Mutating a minibinder against a DsbA family protein

The target is a DsbA family protein from Lactobacillaceae.

Target sequence: MAEIPINDHDTLNLGNPNAPHQLTVVMNLSCRYCKQWWRRNFKTIQSAMDAGRLALHIKFWTVNKPALLIGNIAHQFIDFKHPEMAFEFVKKLIQNQNDFKRYSVEAVPKYLQSEYGVVTHNDDSDIINTTLELKSAGVRGIPTIIIDGNWHDSYHYRLPEL

Starting binder sequence: MEIKKVNRENFEKIKGIFEVEEEYAEEVLKKYPEFKEGQAILVKHIEDDDEFWVVFVKIDGKVYASAAYLEEEARKILNKL

Here is the predicted structure of the unmutated complex.
């Protein structure tokens, strides 16, 4: 497996960058399996980041299949240059996934703008390039979880205590 | 499953419909063998243990999709085609 590119323009980077534990998650904001994994592991992630023991890197998988189309749109609203605010937005969308998924692909931008006060930050070509890089690195599906260099491609995978 | 012939001018003007990945298009065509060139279908679709409404369109050998979790929203998309 090649390494996943980590940068400030298409990666949501949180926590202490020099932390002893490094977690990269590849997800789509409308993916049901990504939500299930996140819900099971969120307390572990947040606790480890609060303690300075974890750096979190989130990459967004943008593929045109029906279950992911609404998430693809939501990815355009992630402000990677303001990662703490972007993380609050991402956490709320994952937590309330069923709410924003009630809208059509056409309607969801207005919902996101009115509900969360967000604007677009990324165009389609930037998001497509991110996914091409992820595929080239060996990502085949989501969620993909990489903890301390170890790849896991099952949403059933649970993080150890960090 | 509801099937409708697509008006090409309407299709070219519609927003919120996207060409699907080629491998996914092959899966869709196998799953819905009655879905043919120049048609749109409205189906209740299961993907990733999730259930929602999809409009698929086949134009010029390519498959496009839009999705909505409410049937009435998906039907609005179908009706525009």
């Amino acid at each position: 497996m090649a390494e996943i590119p980590i940068n400030d323009h298409d990666t949501l980077n949180l926590g202490n960058p020099n932390a002893p534990h490094q977690l990269t998650v590849v997800m789509n904001l409308s993916c049901r399996y990504c939500k299930q994994w996140w819900r099971r592991n969120f307390k572990t992630i947040q606790s480890a980041m609060d303690a300075g023991r974890l750096a979190l890197h989130i990459k967004f998988w943008t593929v045109n299949k029906p279950a992911l189309l609404i998430g693809n749109i939501a990815h355009q609203f992630i402000d990677f240059k303001h990662p703490e605010m972007a993380f609050e937005f991402v956490k709320k969308l994952i937590q309330n996934q069923n709410d924003f998924k009630r809208y059509s692909v056409e309607a969801v931008p207005k919902y996101l703008q009115s509900e969360y006060g967000v604007v677009t930050h990324n165009d389609d070509s930037d998001i497509i390039n991110t996914t091409l890089e992820l595929k080239s690195a060996g990502v085949r599906g989501i969620p993909t979880i990489i903890i301390d260099g170890n790849w896991h491609d099952s949403y059933h995978y649970r993080l150890p205590e960090l | 499953m509801e099937i409708k012939k697509v008006n090409r001018e309407n299709f070219e003007k519609i927003k919120g419909i996207f060409e699907v990945e080629e491998e996914y298009a092959e899966e869709v065509l196998k799953k819905y063998p009655e879905f043919k060139e120049g048609q749109a279908i409205l189906v209740k679709h299961i993907e990733d243990d999730d259930e929602f409404w999809v409009v698929f369109v086949k134009i010029d050998g390519k498959v496009y999709a839009s999705a909505a979790y409410l049937e009435e929203e998906a039907r609005k998309i179908l009706n525009k085609l």

All structures and effects described here come from computational prediction, and none has been confirmed by experiment.

The first variant is Phe18Tyr, in a binder loop where the phenylalanine packs against the target's Leu69, Ile73 and Val105. Predicted binding is improved, and this variant becomes the baseline. Tyrosine keeps the same hydrophobic partners, as expected of a residue that retains the ring. Elsewhere, binder Glu21 settles against target Asn64, while binder Tyr24 and Val54 leave target Pro66. No hydrogen bond to the target appears for the added hydroxyl, so the contacts do not clearly explain the gain.

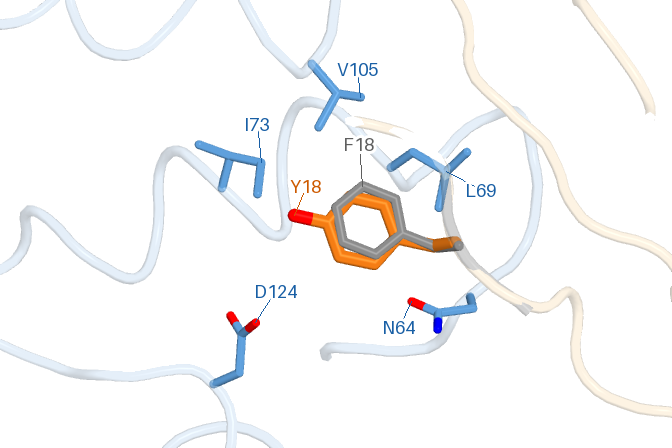
Phe18Tyr near target Asn64, Leu69, Ile73, Val105 and Asp124, with the old side chain in gray, the new one in orange and target residues in blue. Throughout, dashed lines are the polar contacts of just the one model drawn; the text follows the consensus of the predictions, so the two can differ.

Glu47Val and Tyr69Met are made together. Binder Glu47, on the second strand, lies against target Lys65, Pro66 and Ala67 and hydrogen bonds to the Ala67 backbone. Binder Tyr69, in a loop, packs and hydrogen bonds with target Asn98 and Lys101. The variant scores far below the baseline. The pose shifts, Val47 only grazes target Arg32 and Lys101, and Met69 finds no stable partner. Both side chains lose their polar ends, which probably matters, but their effects cannot be separated.

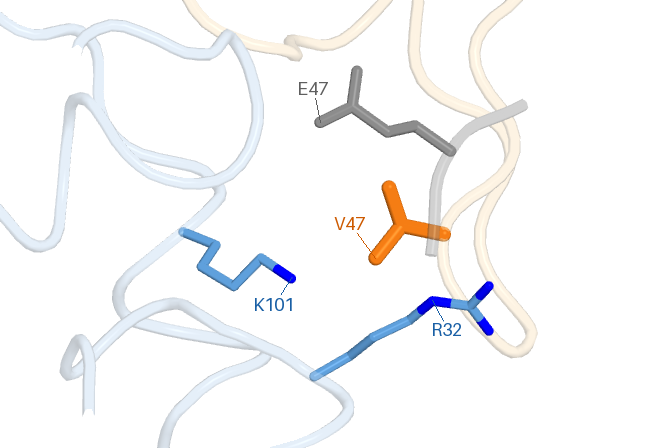
Glu47Val near target Arg32 and Lys101, with the old binder laid onto the new pose.

Another pair combines Tyr24Leu, in the second helix where the tyrosine rests on target Lys65, with Glu47Gln at the glutamate that spans target residues 65 to 67. Predicted affinity is much lower. Leu24 touches target Pro66 instead, Gln47 retains only packing on Ala67, and binder Asp48 loses its salt bridge to Lys65. Removing a ring and a negative charge may loosen the hold around this lysine, though either mutation could be responsible.

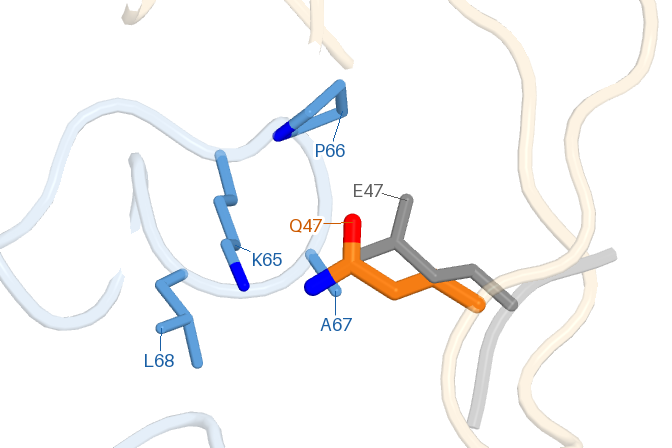
Glu47Gln near target Lys65, Pro66, Ala67 and Leu68.

Tyr69Trp alone replaces the binder tyrosine that engages target Asn98 and Lys101, including a backbone-to-backbone bond with the lysine. It ranks far worse. Tryptophan still packs on Lys101, but the hydrogen bonds are gone, as is the backbone pairing of binder Glu21 with target Asn64. The site seems to need tyrosine's shape and hydroxyl more than extra aromatic surface.

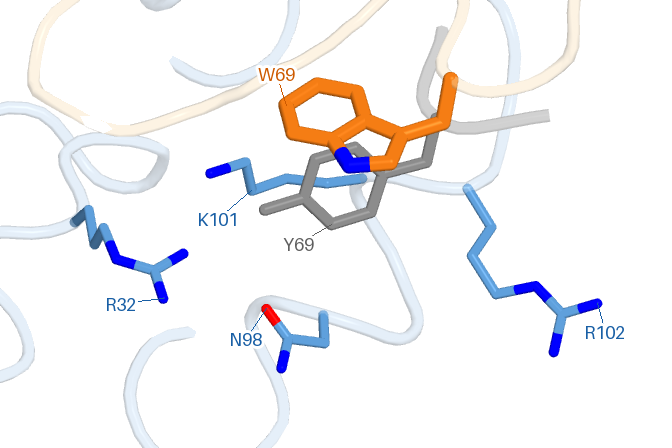
Tyr69Trp near target Arg32, Asn98, Lys101 and Arg102.

Tyr18Phe restores the original ring against target Leu69, Ile73 and Val105, and comes with Glu47Ser at the glutamate bonded to the target's Ala67 backbone. The predicted effect is strongly negative. Phe18 keeps its partners, whereas Ser47 merely brushes target Arg32. The reversal alone should cost something, given the first variant, and serine is probably too short to do the glutamate's job.

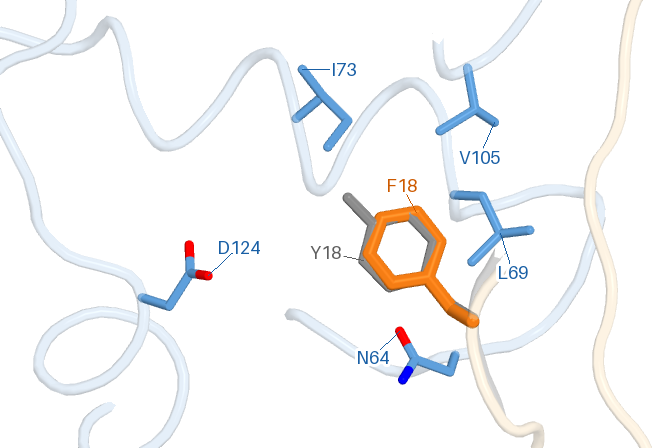
Tyr18Phe near target Asn64, Leu69, Ile73, Val105 and Asp124.

Val20Asn and Asp49Ile alter two binder loops. Val20 has only marginal contact with target Asn64 and Pro66, while Asp49 packs on and hydrogen bonds to target Tyr33. Predicted binding is sharply reduced. Asn20 gains a hydrogen bond to the Asn64 backbone, but Ile49 lies against target Arg32, and the bonds from binder residues 48 and 49 to Tyr33 disappear. Losing that polar attachment is a plausible cause, although Asn20 may also contribute.

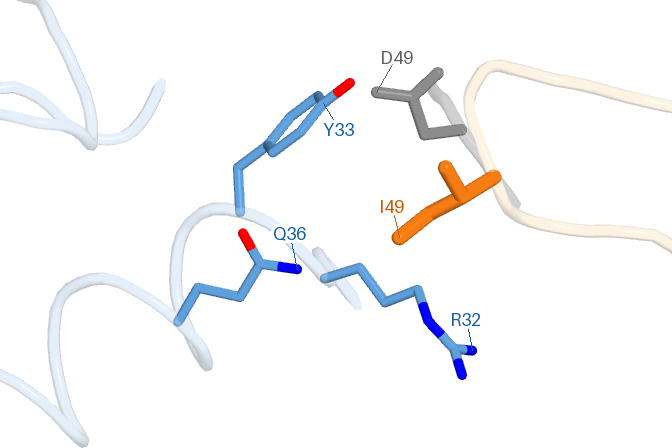
Asp49Ile near target Arg32, Tyr33 and Gln36.

Ala65Lys changes a residue on the binder's fourth strand that scarcely reaches target Leu69. This variant scores far below the baseline, and the complex cannot be modelled with confidence. A long, charged side chain may not fit beside this hydrophobic part of the target, or it may disturb the binder's own packing.

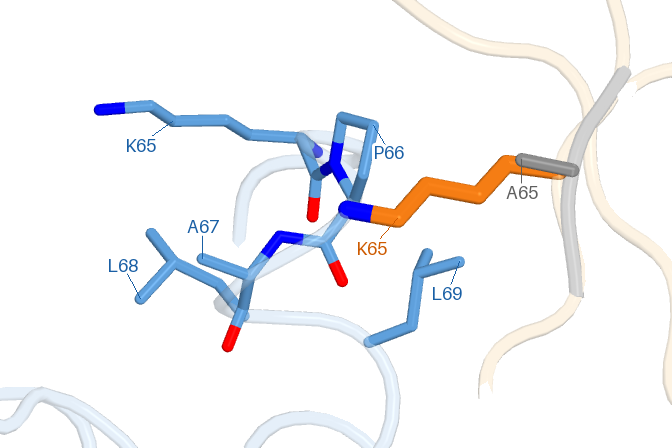
Ala65Lys laid onto the earlier design's pose, near target Lys65, Pro66, Ala67, Leu68 and Leu69.

Glu19Leu affects a loop residue whose backbone hydrogen bonds to target Asn64. Predicted binding is essentially unchanged, and the baseline keeps its glutamate. Leucine makes the same bond. Since the contact uses the binder's main chain, it makes sense that even swapping a charge for a hydrocarbon can be tolerated.

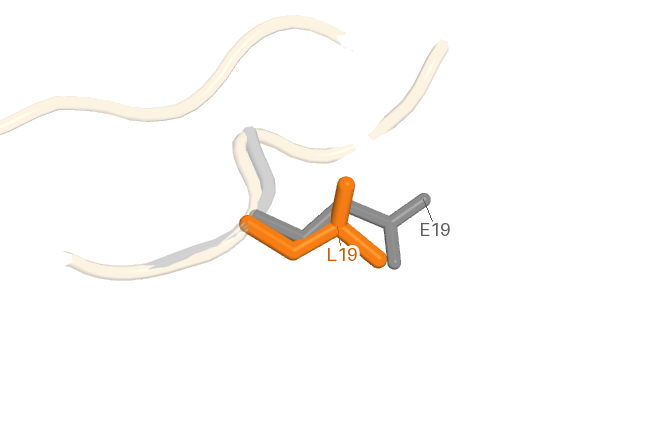
Glu19Leu, with no target residue close enough to be drawn.

Asp48Gly is paired with Phe56Tyr. In its loop, binder Asp48 forms a salt bridge with target Lys65 and both packs and bonds with Tyr33, while Phe56 on the third strand sits against target Pro66. The pair ranks much worse. Tyr56 stays on the proline, but Gly48 is left with a faint contact to target Arg32, and binder Tyr24 and Glu47 come off Lys65. The missing charge and a more flexible loop are likely causes, though the added hydroxyl is not tested separately.

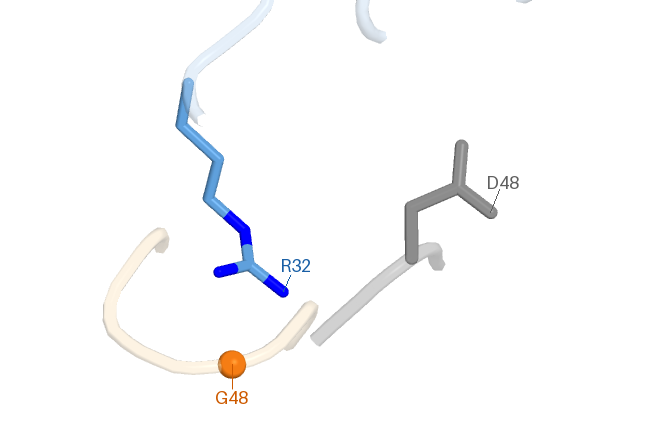
Asp48Gly near target Arg32, with the old binder laid onto the new pose.

Phe52Pro replaces a ring on the binder's third strand that covers target Pro66 and Ala67. Predicted affinity is far lower, and no reliable binding arrangement emerges. Proline removes the aromatic surface and also lacks the backbone NH used in strand pairing, so both the interface and the binder's sheet may suffer.

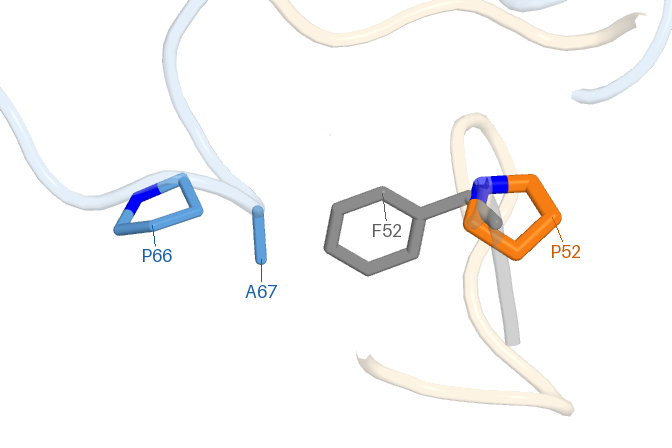
Phe52Pro laid onto the earlier design's pose, near target Pro66 and Ala67.

Glu19Asp shortens the residue whose backbone bonds to target Asn64, and Ala68Leu enlarges a fourth-strand residue lying just within reach of target Ile70 and Lys101 through Ser104. The predicted effect is large and negative, with the binder's placement left uncertain. Crowding by Leu68 is a reasonable suspicion because position 19 has already accepted leucine. Aspartate has different backbone preferences, however, and cannot be ruled out.

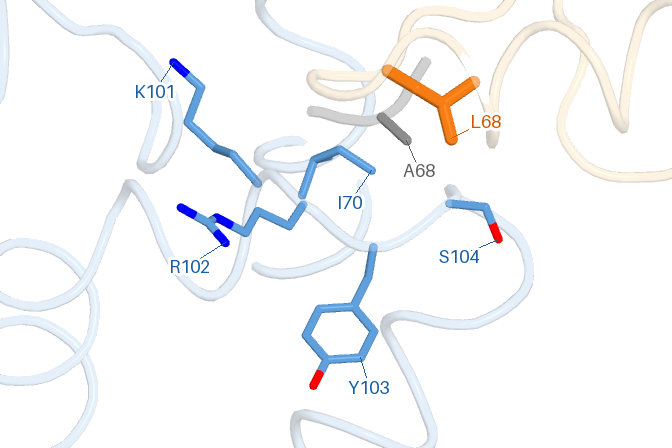
Ala68Leu near target Ile70, Lys101, Arg102, Tyr103 and Ser104.

Asn7Ser, in a loop, and Leu42Phe, on the second strand, change binder residues with no consistent target contact. The variant scores above the baseline and takes its place, so both mutations are carried forward. Neither new residue makes a lasting contact either, but binder Leu70 now pairs its backbone with target Arg102, and binder Glu73 packs on target Tyr103. A small adjustment within the binder may bring this edge closer to the target, though which mutation would cause it is unknown.

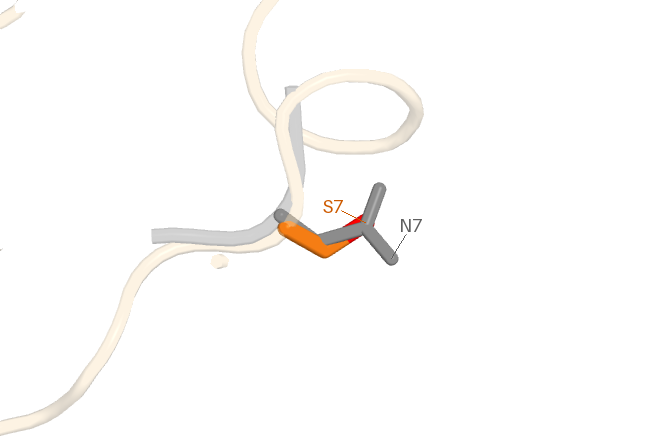
Asn7Ser, with no target residue near enough to be shown.

Asp48Gln on its own replaces the aspartate that rests on target Tyr33 and forms a salt bridge with Lys65. Predicted binding is greatly reduced from the new baseline. Glutamine keeps the Tyr33 packing but has no charge for the salt bridge, and binder Glu21 loses its hold on target Asn64. Together with the glycine variant, this suggests that a negative charge matters at position 48.

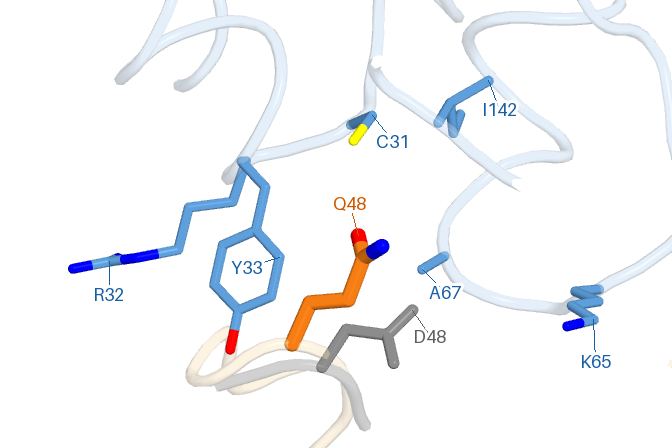
Asp48Gln near target Cys31, Arg32, Tyr33, Lys65, Ala67 and Ile142.

Gly16Ala adds a methyl group to a binder loop residue that only skims target Val105 and Glu106. It ranks about level with the baseline and is not kept. Alanine packs on both residues, and new contacts appear elsewhere, including binder Ala68 with target Ser104. There seems to be room for the methyl, but added contacts need not raise predicted affinity.

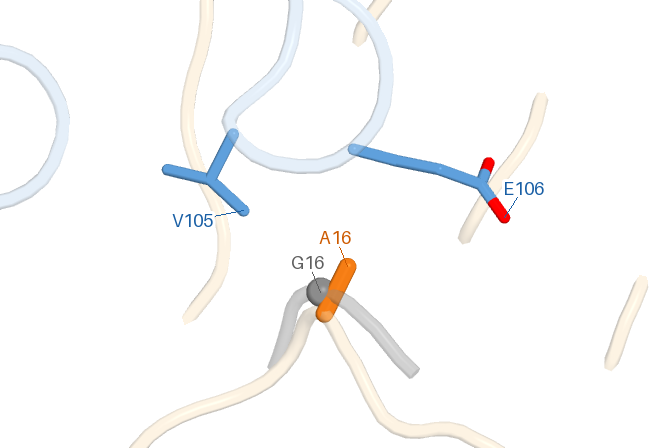
Gly16Ala near target Val105 and Glu106.

Asp50Ser changes a residue on the binder's third strand that packs on target Arg32 and forms a salt bridge with Lys101. The variant scores far below the baseline and yields no trustworthy model of the complex. Serine is polar but neutral, so it probably cannot replace a carboxylate between these positive side chains.

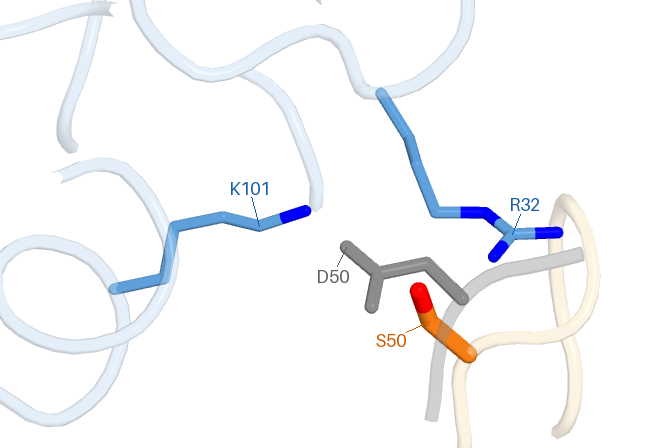
Asp50Ser near target Arg32 and Lys101.

Phe52Tyr adds a hydroxyl to the binder ring covering target Pro66 and Ala67. Predicted affinity is much lower. Tyr52 keeps Ala67 but leaves Pro66, and binder Glu47 and Glu21 lose packing on target Lys65 and Asn64, respectively. The hydroxyl may be hard to accommodate on this nonpolar patch. The same substitution is favorable at position 18, which shows how much the surroundings matter.

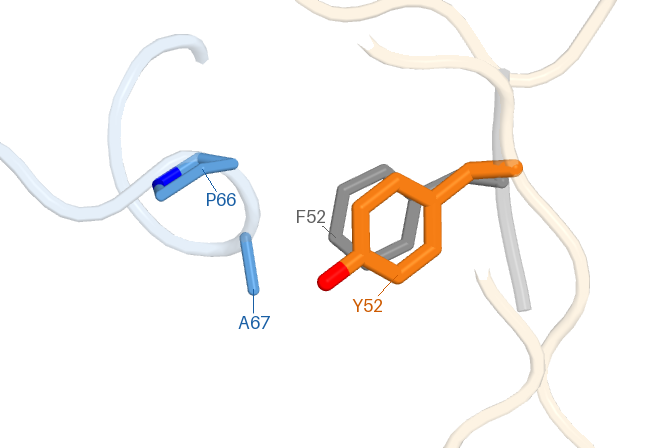
Phe52Tyr near target Pro66 and Ala67.

Asp50Glu lengthens the binder's acidic side chain at target Arg32 and Lys101 by one methylene. The predicted effect is strongly negative. Glutamate preserves both the packing and the salt bridge, yet binder Glu21 loses its hydrogen bonds and packing with target Asn64. The longer side chain may nudge the binder out of alignment. Taken with the serine variant, this suggests that both charge and length count here.

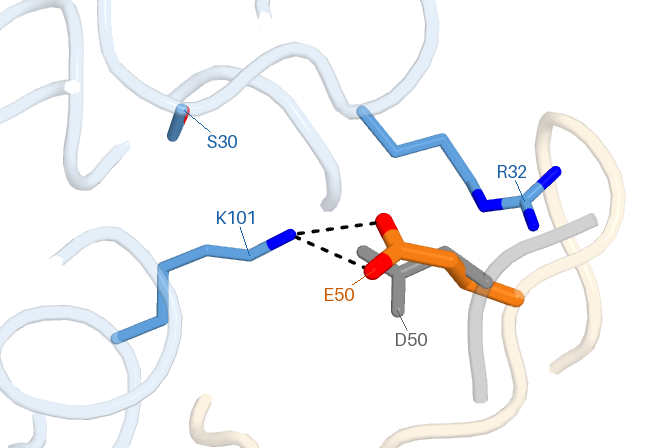
Asp50Glu near target Ser30, Arg32 and Lys101.

The best design overall carries Asn7Ser, Phe18Tyr and Leu42Phe. It ranks far better than the starting binder, and its interface is predicted with confidence.

Final binder sequence: MEIKKVSRENFEKIKGIYEVEEEYAEEVLKKYPEFKEGQAIFVKHIEDDDEFWVVFVKIDGKVYASAAYLEEEARKILNKL

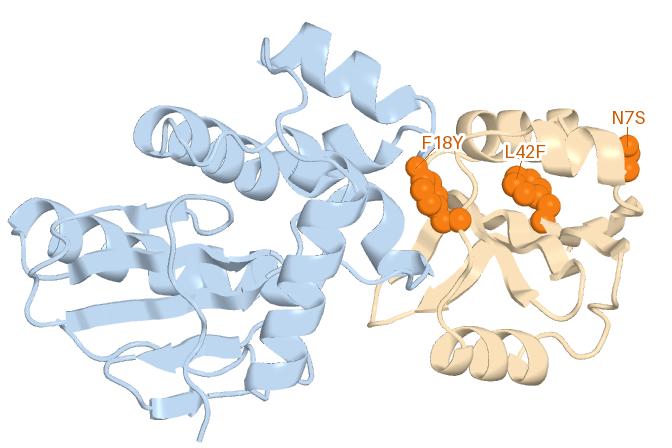
The whole final complex, with the target in pale blue, the binder in pale orange and side chains that differ from the start as orange spheres.

For this target, the predictions favor an acidic stretch at binder positions 47 to 50. Asp48 meets target Lys65, and Asp50 meets Arg32 and Lys101, with single mutations supporting aspartate at both. Glu47 against the target's Ala67 backbone and Asp49 against Tyr33 also look worth keeping, though they are changed only in pairs. Among the aromatic residues, the predictions favor tyrosine at 18 against target Ile73 and Val105, phenylalanine at 52 over Pro66 and Ala67, and tyrosine at 69 against Asn98 and Lys101. Ser7 and Phe42 are favored as a pair, apparently acting indirectly.

Binder Glu21 should stay seated on target Asn64, since that contact weakens in many lower-ranking variants, while Leu19 and Ala16 are tolerated without predicted gain. The predictions argue against neutralizing the acidic stretch, lengthening Asp50, putting proline or tyrosine at 52 or tryptophan at 69, and introducing a large side chain such as lysine at 65 or, less certainly, leucine at 68.